# Varying a nanobody against a Deinococcus DUF3293 protein

The target was a DUF3293 domain-containing protein from Deinococcus. Its modelled binding site consisted mostly of loops and strands, with one glutamate contributed by a helix.

Target sequence: MAFRAAVYGPPGWRFTLEPVRHGRPPWAPGGEAWAIVTAWNPAGQPQAEAENRAASAELDRALRALGRPARPVVNGSAPWEEEARLISGLDLTGAAALGRRFRQRAVLWGRGGRVALVWLEGGIVRTERSWVRRSGTPD

Starting nanobody sequence: EVQLVESGGGLVQPGRSLTLSCAASGFAVSRYGVGWYRQAPGKQRELVAAIVAGKIHYADSVKGRFTISRDNAKNSIYLQMNSLRPEDTALYYCAAARMNIGGEMYWGQGTQVTVSS

Predicted starting complex, target first:
């Protein structure tokens, strides 16, 4: 491996996953639950923009059916960017189910500034816990 | 097992050309994002060029001089480097990426390009 820091989040508040606490993101100031889920590139395989657009539209329909507020965000940096959704109020089980529905290898799930990288490959949900850190913050 | 093996590096004079090759095994280059990175001594590894879902990306410093290509039949990735400059001196790595949150980047061992008089 060599590409270490994946970056996530909305424009203006990009973040990385860090081993130590760095505060709370603006969408979860009270410790609220949240998730980031993409529908792009199922199984991690790049696909055409039209297919990814259709997949995001399907994700949007699924989120409306669940009654969950969501907003667009971006995973990664150019040229590896993926459009995703930052979803309010979704529990871990719901985030995992949604990721599996869209054949994703992983999703992010968080409460406040605590975040888990939730791996969905295989039959067991495995989590790697971290903290959000706003990109560009002095260490 | 995913493997990437670069070749074609060497010592060349400024203004000359080189072609780098990358033979891939264990996966189909058509199904991954693929690219070239480089790392000069004392510097961070930087993107040179990439192909992602049919779209091609270049670093500003090489645009117009370098061309990335892919041969799916030979499962190989190429970097044509024209009008080489001393600042292009670096260890060049072939890369392949699986997309997604937590995505993996696979690297070759690198091939050295040295541009000097």
């Amino acid at each position: 491996m060599a590409f270490r820091a994946a970056v996530y989040g909305p424009p203006g508040w990009r973040f990385t996953l860090e081993p130590v606490r760095h505060g709370r993101p603006p969408w979860a100031p009270g410790g609220e639950a949240w998730a980031i889920v993409t529908a792009w590139n199922p199984a991690g395989q790049p696909q055409a923009e039209a297919e990814n657009r259709a997949a995001s539209a399907e994700l949007d329909r699924a989120l409306r059916a669940l009654g969950r507020p969501a907003r667009p965000v971006v995973n990664g940096s150019a040229p590896w960017e993926e459009e995703a959704r930052l979803i309010s109020g979704l529990d871990l089980t719901g985030a995992a189910a949604l990721g599996r529905r869209f054949r994703q290898r992983a999703v992010l799930w968080g409460r406040g500034g605590r975040v888990a990288l939730v791996w969905l490959e295989g039959g067991i949900v495995r989590t790697e816990r971290s903290w959000v850190r706003r990109s560009g913050t002095p260490d | 097992e995913v493997q990437l093996v670069e070749s074609g590096g060497g010592l060349v004079q400024p203004g000359r050309s080189l072609t780098l090759s990358c033979a891939a095994s264990g996966f189909a280059v058509s199904r991954y994002g693929v690219g070239w990175y480089r790392q000069a001594p004392g510097k961070q590894r930087e993107l040179v060029a990439a192909i992602v879902a049919g779209k091609i990306h270049y670093a500003d410093s090489v645009k117009g001089r370098f061309t990335i290509s892919r041969d799916n039949a030979k499962n190989s990735i190429y970097l044509q480097m024209n009008s080489l400059r001393p600042e292009d001196t670096a260890l060049y790595y072939c890369a392949a990426a699986r997309m997604n949150i937590g995505g993996e980047m696979y690297w070759g061992q690198g091939t050295q390009v040295t541009v000097s008089s």

All structures, and every judgment of whether binding rose, fell or held steady, were computed rather than measured. Residues are numbered sequentially along each chain, not by an antibody scheme.

In the starting model, the nanobody's Y37, A50, V52, A97, M99 and M105 surrounded target W80, while its L47, V52 and H57 met target P79. From CDR3, M99 also lay along the target loop spanning N41 to P46, and I101 reached a largely hydrophobic patch on the target's strands. Each candidate was compared with the parent sequence, the best design up to that point.

## K55->H

K55->H in CDR2 was predicted to be neutral. The lysine had formed a salt bridge with target E49, whereas histidine found no lasting partner. Elsewhere, binder N100 gained a hydrogen bond to target E82. The bridge may have been worth little, as is common where water competes for charged groups. The parent sequence was retained.

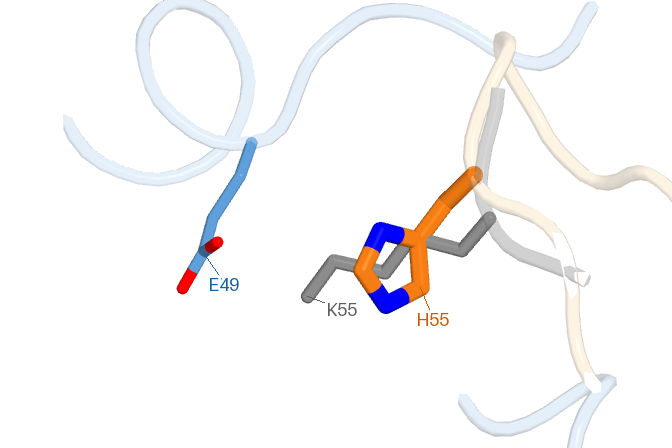
K55->H beside target E49, with the old side chain gray, the new one orange and the target residue blue. These views use one predicted model apiece and draw its polar contacts as dashes; the discussion ignores those that don't recur across predictions.

## R31->Y and Y32->L

Together, R31->Y and Y32->L in CDR1 were predicted to be neutral and were not kept. Arginine had only grazed target Q45 and P46, and its replacement tyrosine settled against Q45. At binder position 32, leucine remained as marginal to target P46 as tyrosine had been.

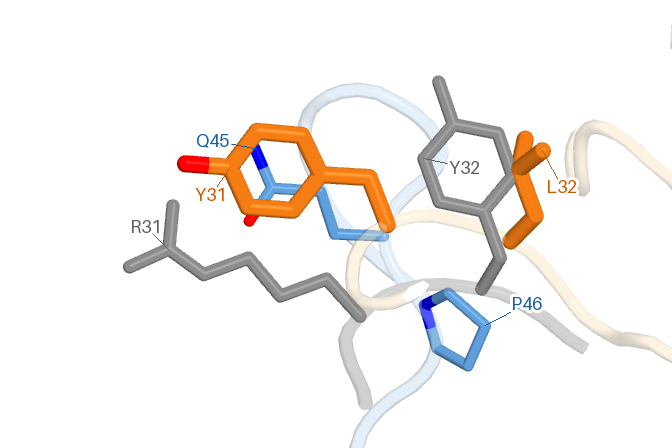
R31->Y and Y32->L with target Q45 and P46.

## N100->G

The CDR3 substitution N100->G was predicted to be strongly beneficial, and this candidate became the parent sequence. Asparagine had rested against target G44 and R105 while its backbone hydrogen-bonded to target E82. Glycine kept only that bond, and binder I101 lost contact with target N75. Lost contacts alone did not explain the gain. Glycine can adopt backbone angles that are difficult for other residues, so it may have eased strain in the loop.

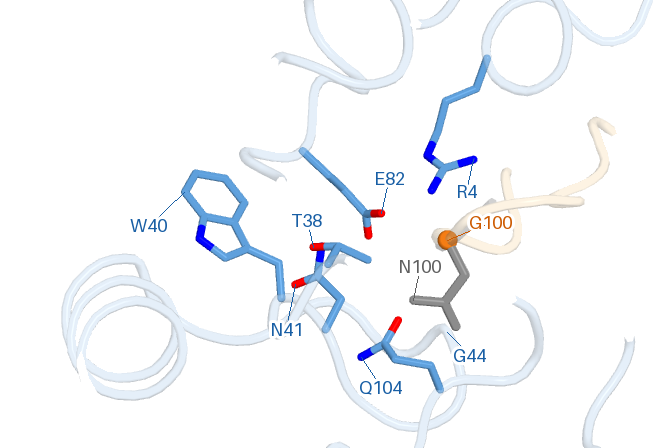
N100->G among target T38, W40, N41, G44, E82 and Q104.

## G100->H

G100->H was predicted to be deleterious, so glycine stayed. Histidine lay against target G44, R105 and W119, but the backbone bond to target E82 disappeared. Binder M99 lost its packing with target G44 and E82, as did binder R98 with target R105. The ring apparently disturbed its neighbors, and a new backbone hydrogen bond from binder G102 to target Y8 did not compensate.

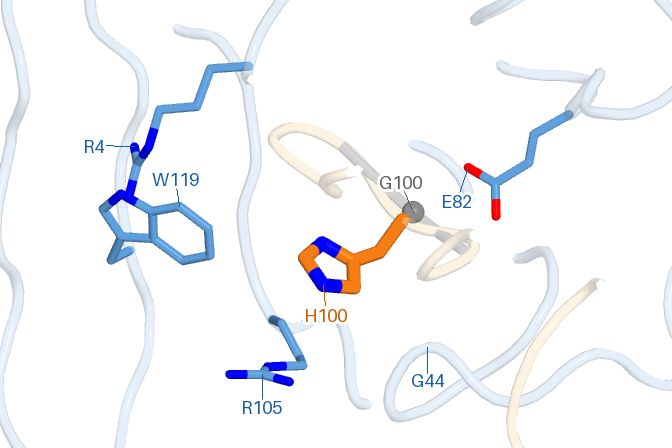
G100->H with target R4, G44, E82, R105 and W119.

## R31->H and I56->L

The prediction for R31->H with I56->L was neutral, leaving the parent sequence unchanged. Histidine leaned on target Q45, as arginine did in the parent sequence, and CDR2 position 56 had no stable contact with either side chain. Binder R98 gained packing with target G44, while binder V52 lost it with target P79.

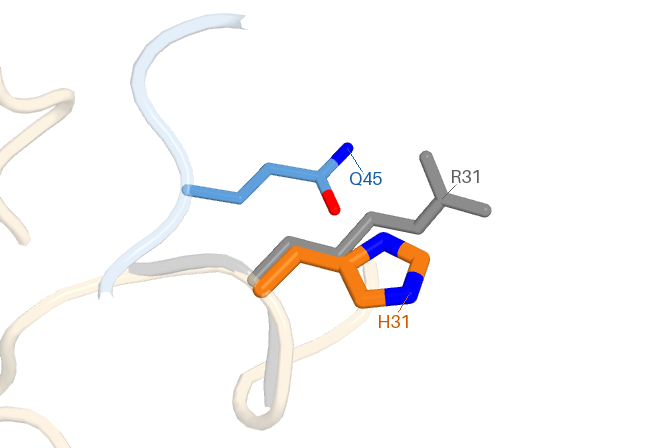
R31->H next to target Q45.

## R31->K and G100->T

Combining R31->K with G100->T was predicted to be strongly deleterious, and both were dropped. Lysine preserved the contact with target Q45. Threonine met target R105 but lacked the backbone bond to target E82. Binder M99 also lost packing with target G44, although binder I101 regained target N75. The resemblance to the H100 candidate suggested that the branched threonine was responsible, but neither substitution was tested alone.

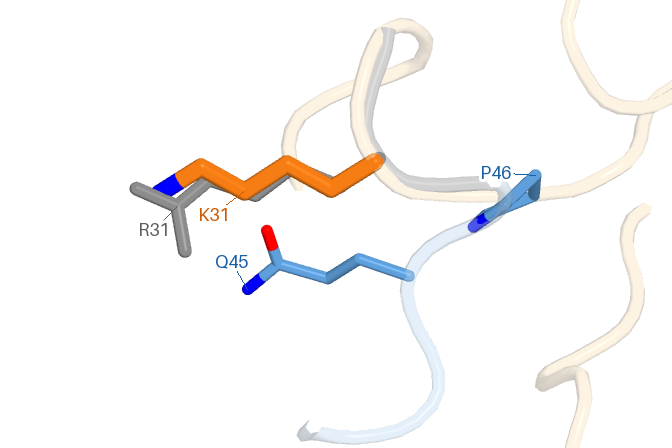
R31->K with target Q45 and P46.

## A53->G and G100->N

A53->G with G100->N was predicted to be neutral and was not adopted. Removing the alanine methyl in CDR2 loosened contact with target P46 and Q47. Asparagine kept the backbone bond to target E82 and added hydrogen bonds to target E82, Q104 and the backbone of W40, N41, G44 and R105. Binder R98 bonded to the backbone of target A43, and binder I101 exchanged target I36 for N75.

Asparagine had fared far worse than glycine earlier, when it lacked this network. The extra bonds or the accompanying substitution might have made the difference. Either way, position 100 could accommodate a side chain in some settings.

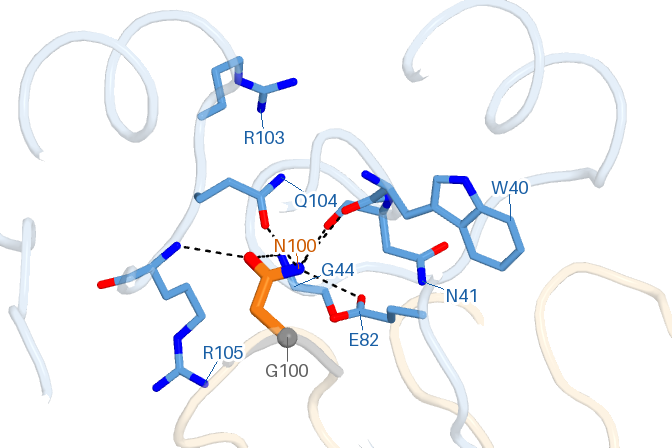
G100->N among target W40, N41, G44, E82, Q104 and R105.

## Y32->F and G54->T

Y32->F in CDR1 and G54->T in CDR2 were jointly predicted to be beneficial, and both entered the parent sequence. Phenylalanine, which lacks tyrosine's hydroxyl, still only brushed target P46. Binder position 54 had no persistent target contact before or after, and binder V52 lost its contact with target P79. These contacts did not account for the improvement, and neither substitution could be credited separately.

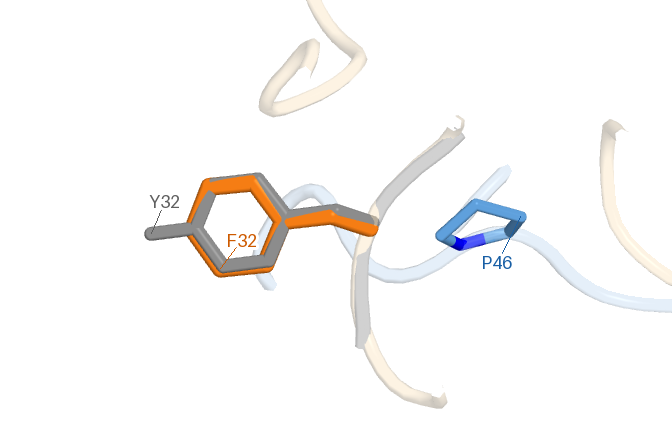
Y32->F near target P46.

## V34->I

The CDR1 substitution V34->I was predicted to be neutral. Both residues sat at the edge of contact with target W80, so the extra carbon added no appreciable packing there. Valine was retained.

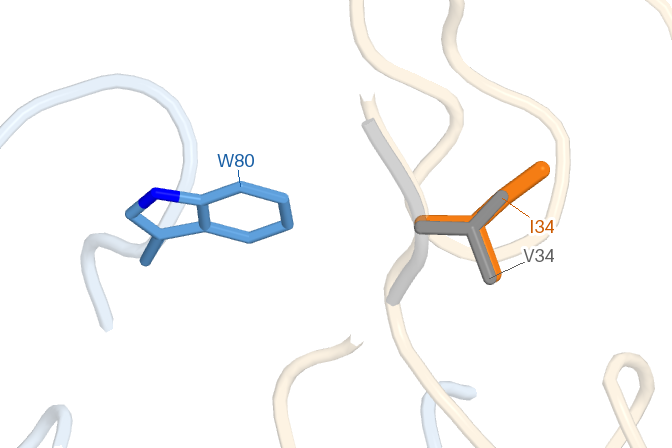
V34->I near target W80.

## M99->Q and G100->K

The candidate carrying M99->Q and G100->K was predicted to be strongly deleterious and was discarded. Methionine had fitted against target N41, G44, P46, W80 and E82, with a backbone-to-backbone hydrogen bond to G44. The more polar glutamine touched only target R105. Lysine reached target N75, W80 and E82 but lost the backbone bond to E82.

Binder I101 gained contact with target N75, and binder G102 bonded to target Y8. The loop seemed to have shifted at the expense of its central contacts, though either substitution could have caused this.

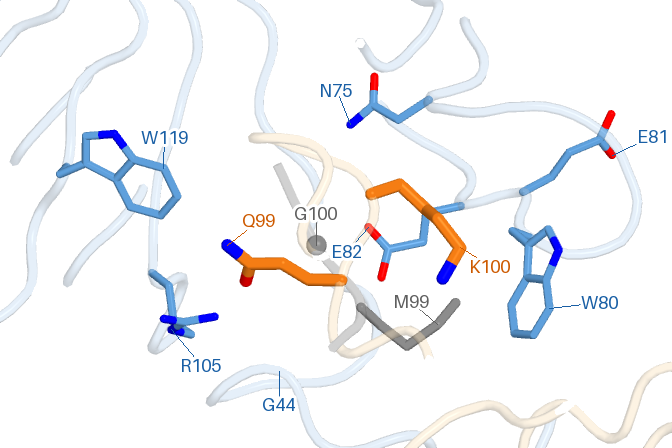
M99->Q and G100->K with target G44, N75, W80, E82 and R105.

## G33->E and G100->D

For G33->E with G100->D, the prediction was strongly deleterious, and the parent sequence stood. Binder G33 in CDR1 had skimmed target P46 and W80, and binder G100 had bonded to target E82. This candidate could not be placed reliably on the target, so its contacts were unknown. Crowding at either former glycine, or repulsion between the aspartate and target E82, was plausible but unconfirmed.

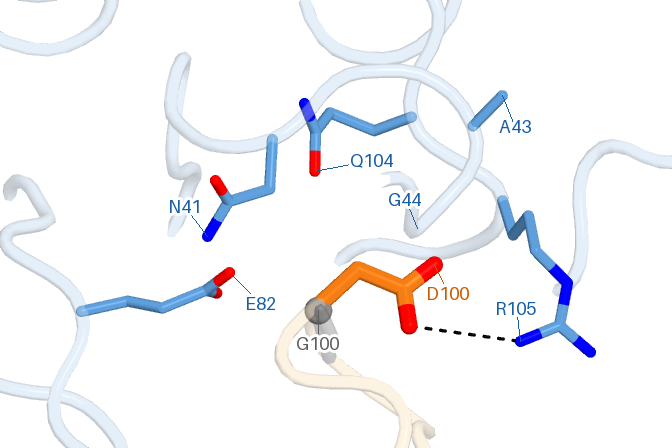
G100->D with target N41, A43, G44, E82, Q104 and R105.

## R31->K and A97->K

R31->K paired with A97->K was predicted to be beneficial, and both were carried forward. Their partners did not change: binder position 31 still met target Q45, and position 97 in CDR3 still met target W80. Lysine can lay its long chain across a tryptophan and attract the ring with its positive charge. That may have helped, but the gain could only be assigned to the pair.

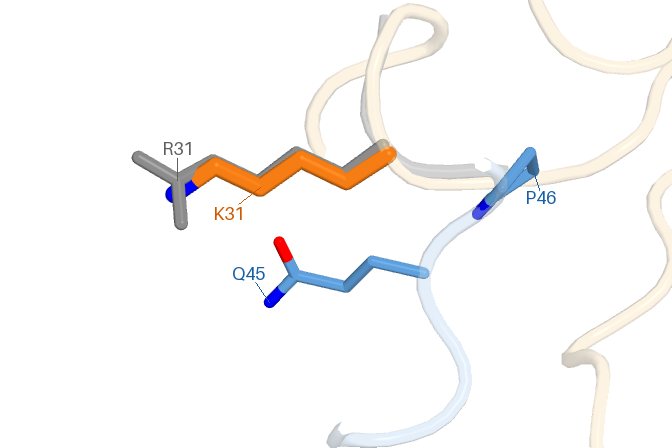
R31->K beside target Q45 and P46.

## H57->Y

In CDR2, H57->Y was predicted to be neutral, and histidine was kept. Both rings rested on target P79. Aromatic faces often pair well with proline, and either seemed adequate here.

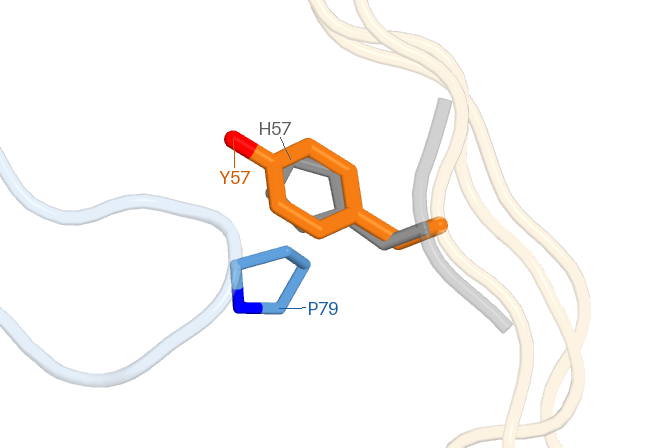
H57->Y beside target P79.

## K31->Y and E104->K

Introducing K31->Y and E104->K was predicted to be neutral, so neither was retained. Tyrosine maintained the contact with target Q45. In CDR3, glutamate had made only glancing contact with target F3, and lysine had no regular partner. The charge reversal probably lay too far from the center of the interface to matter.

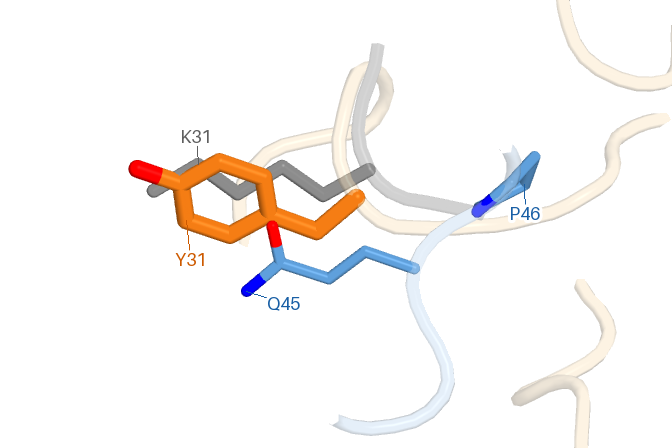
K31->Y with target Q45 and P46.

## F32->Y and I101->P

F32->Y together with I101->P was predicted to be neutral, and the parent sequence was kept. Binder position 32 remained at the fringe of target P46. Isoleucine had contacted target Y8, I36, T38, A106, V107 and L108, of which proline kept only T38 and A106. Meanwhile, binder V52 gained packing with target P46, and binder G102 formed a backbone hydrogen bond to target Y8. These additions, or proline's rigidity, may have offset the lost hydrophobic contact.

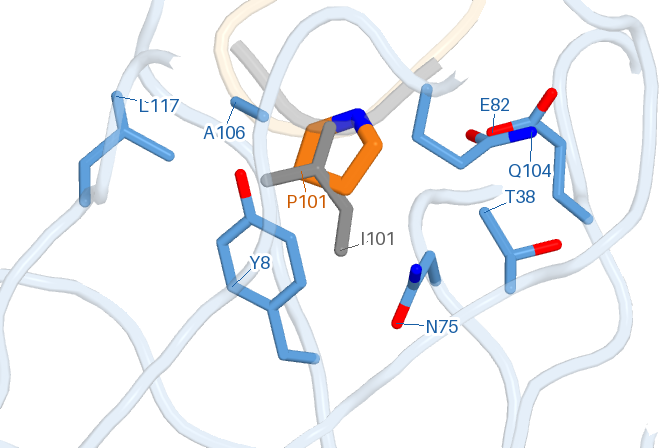
I101->P among target Y8, T38, N75, A106 and L117.

## The best design

The highest-ranked design carried R31->K, Y32->F, G54->T, A97->K and N100->G. It was predicted to bind far better than the start, and its interface was modelled with confidence.

Final nanobody sequence: EVQLVESGGGLVQPGRSLTLSCAASGFAVSKFGVGWYRQAPGKQRELVAAIVATKIHYADSVKGRFTISRDNAKNSIYLQMNSLRPEDTALYYCAAKRMGIGGEMYWGQGTQVTVSS

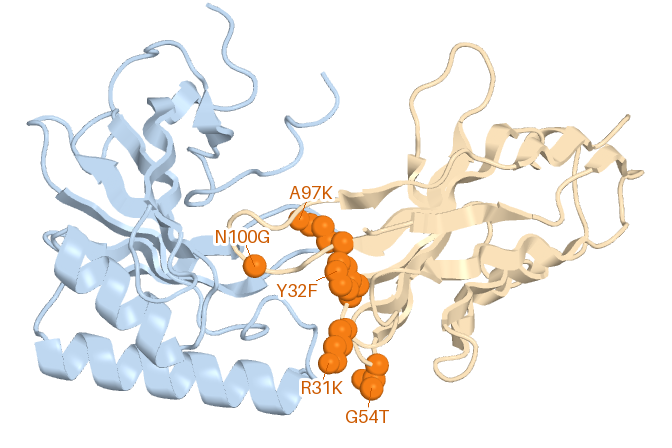
The final complex, with the target pale blue, the binder pale orange and side chains that differ from the start as orange spheres.

## What the predictions favored

The favored interface enclosed target W80 with binder Y37, A50, V52, K97, M99 and M105, combining aromatic and aliphatic surfaces with a hydrogen bond from Y37. Binder L47, A50 and a ring at position 57 covered target P79. Many of these positions were never varied, so their roles rested on the models alone. A flexible, nonpolar methionine appeared to suit binder position 99, while position 101 accepted isoleucine or, in one pairing, proline.

The clearest preference was for glycine at binder position 100, with its backbone bonded to target E82. Asparagine matched it only alongside A53->G. The predictions argued against histidine there, and against the combinations containing threonine, lysine or aspartate. Among the reliably placed candidates, each deleterious one had lost that backbone bond and some of the packing at binder position 99.

The predictions also favored binder F32 with T54, and K31 with K97, as pairs. They tolerated several side chains facing target Q45 and the loss of the salt bridge to target E49. Above all, they favored keeping CDR3 seated against target G44 and E82, and disfavored new contacts gained at the cost of that fit.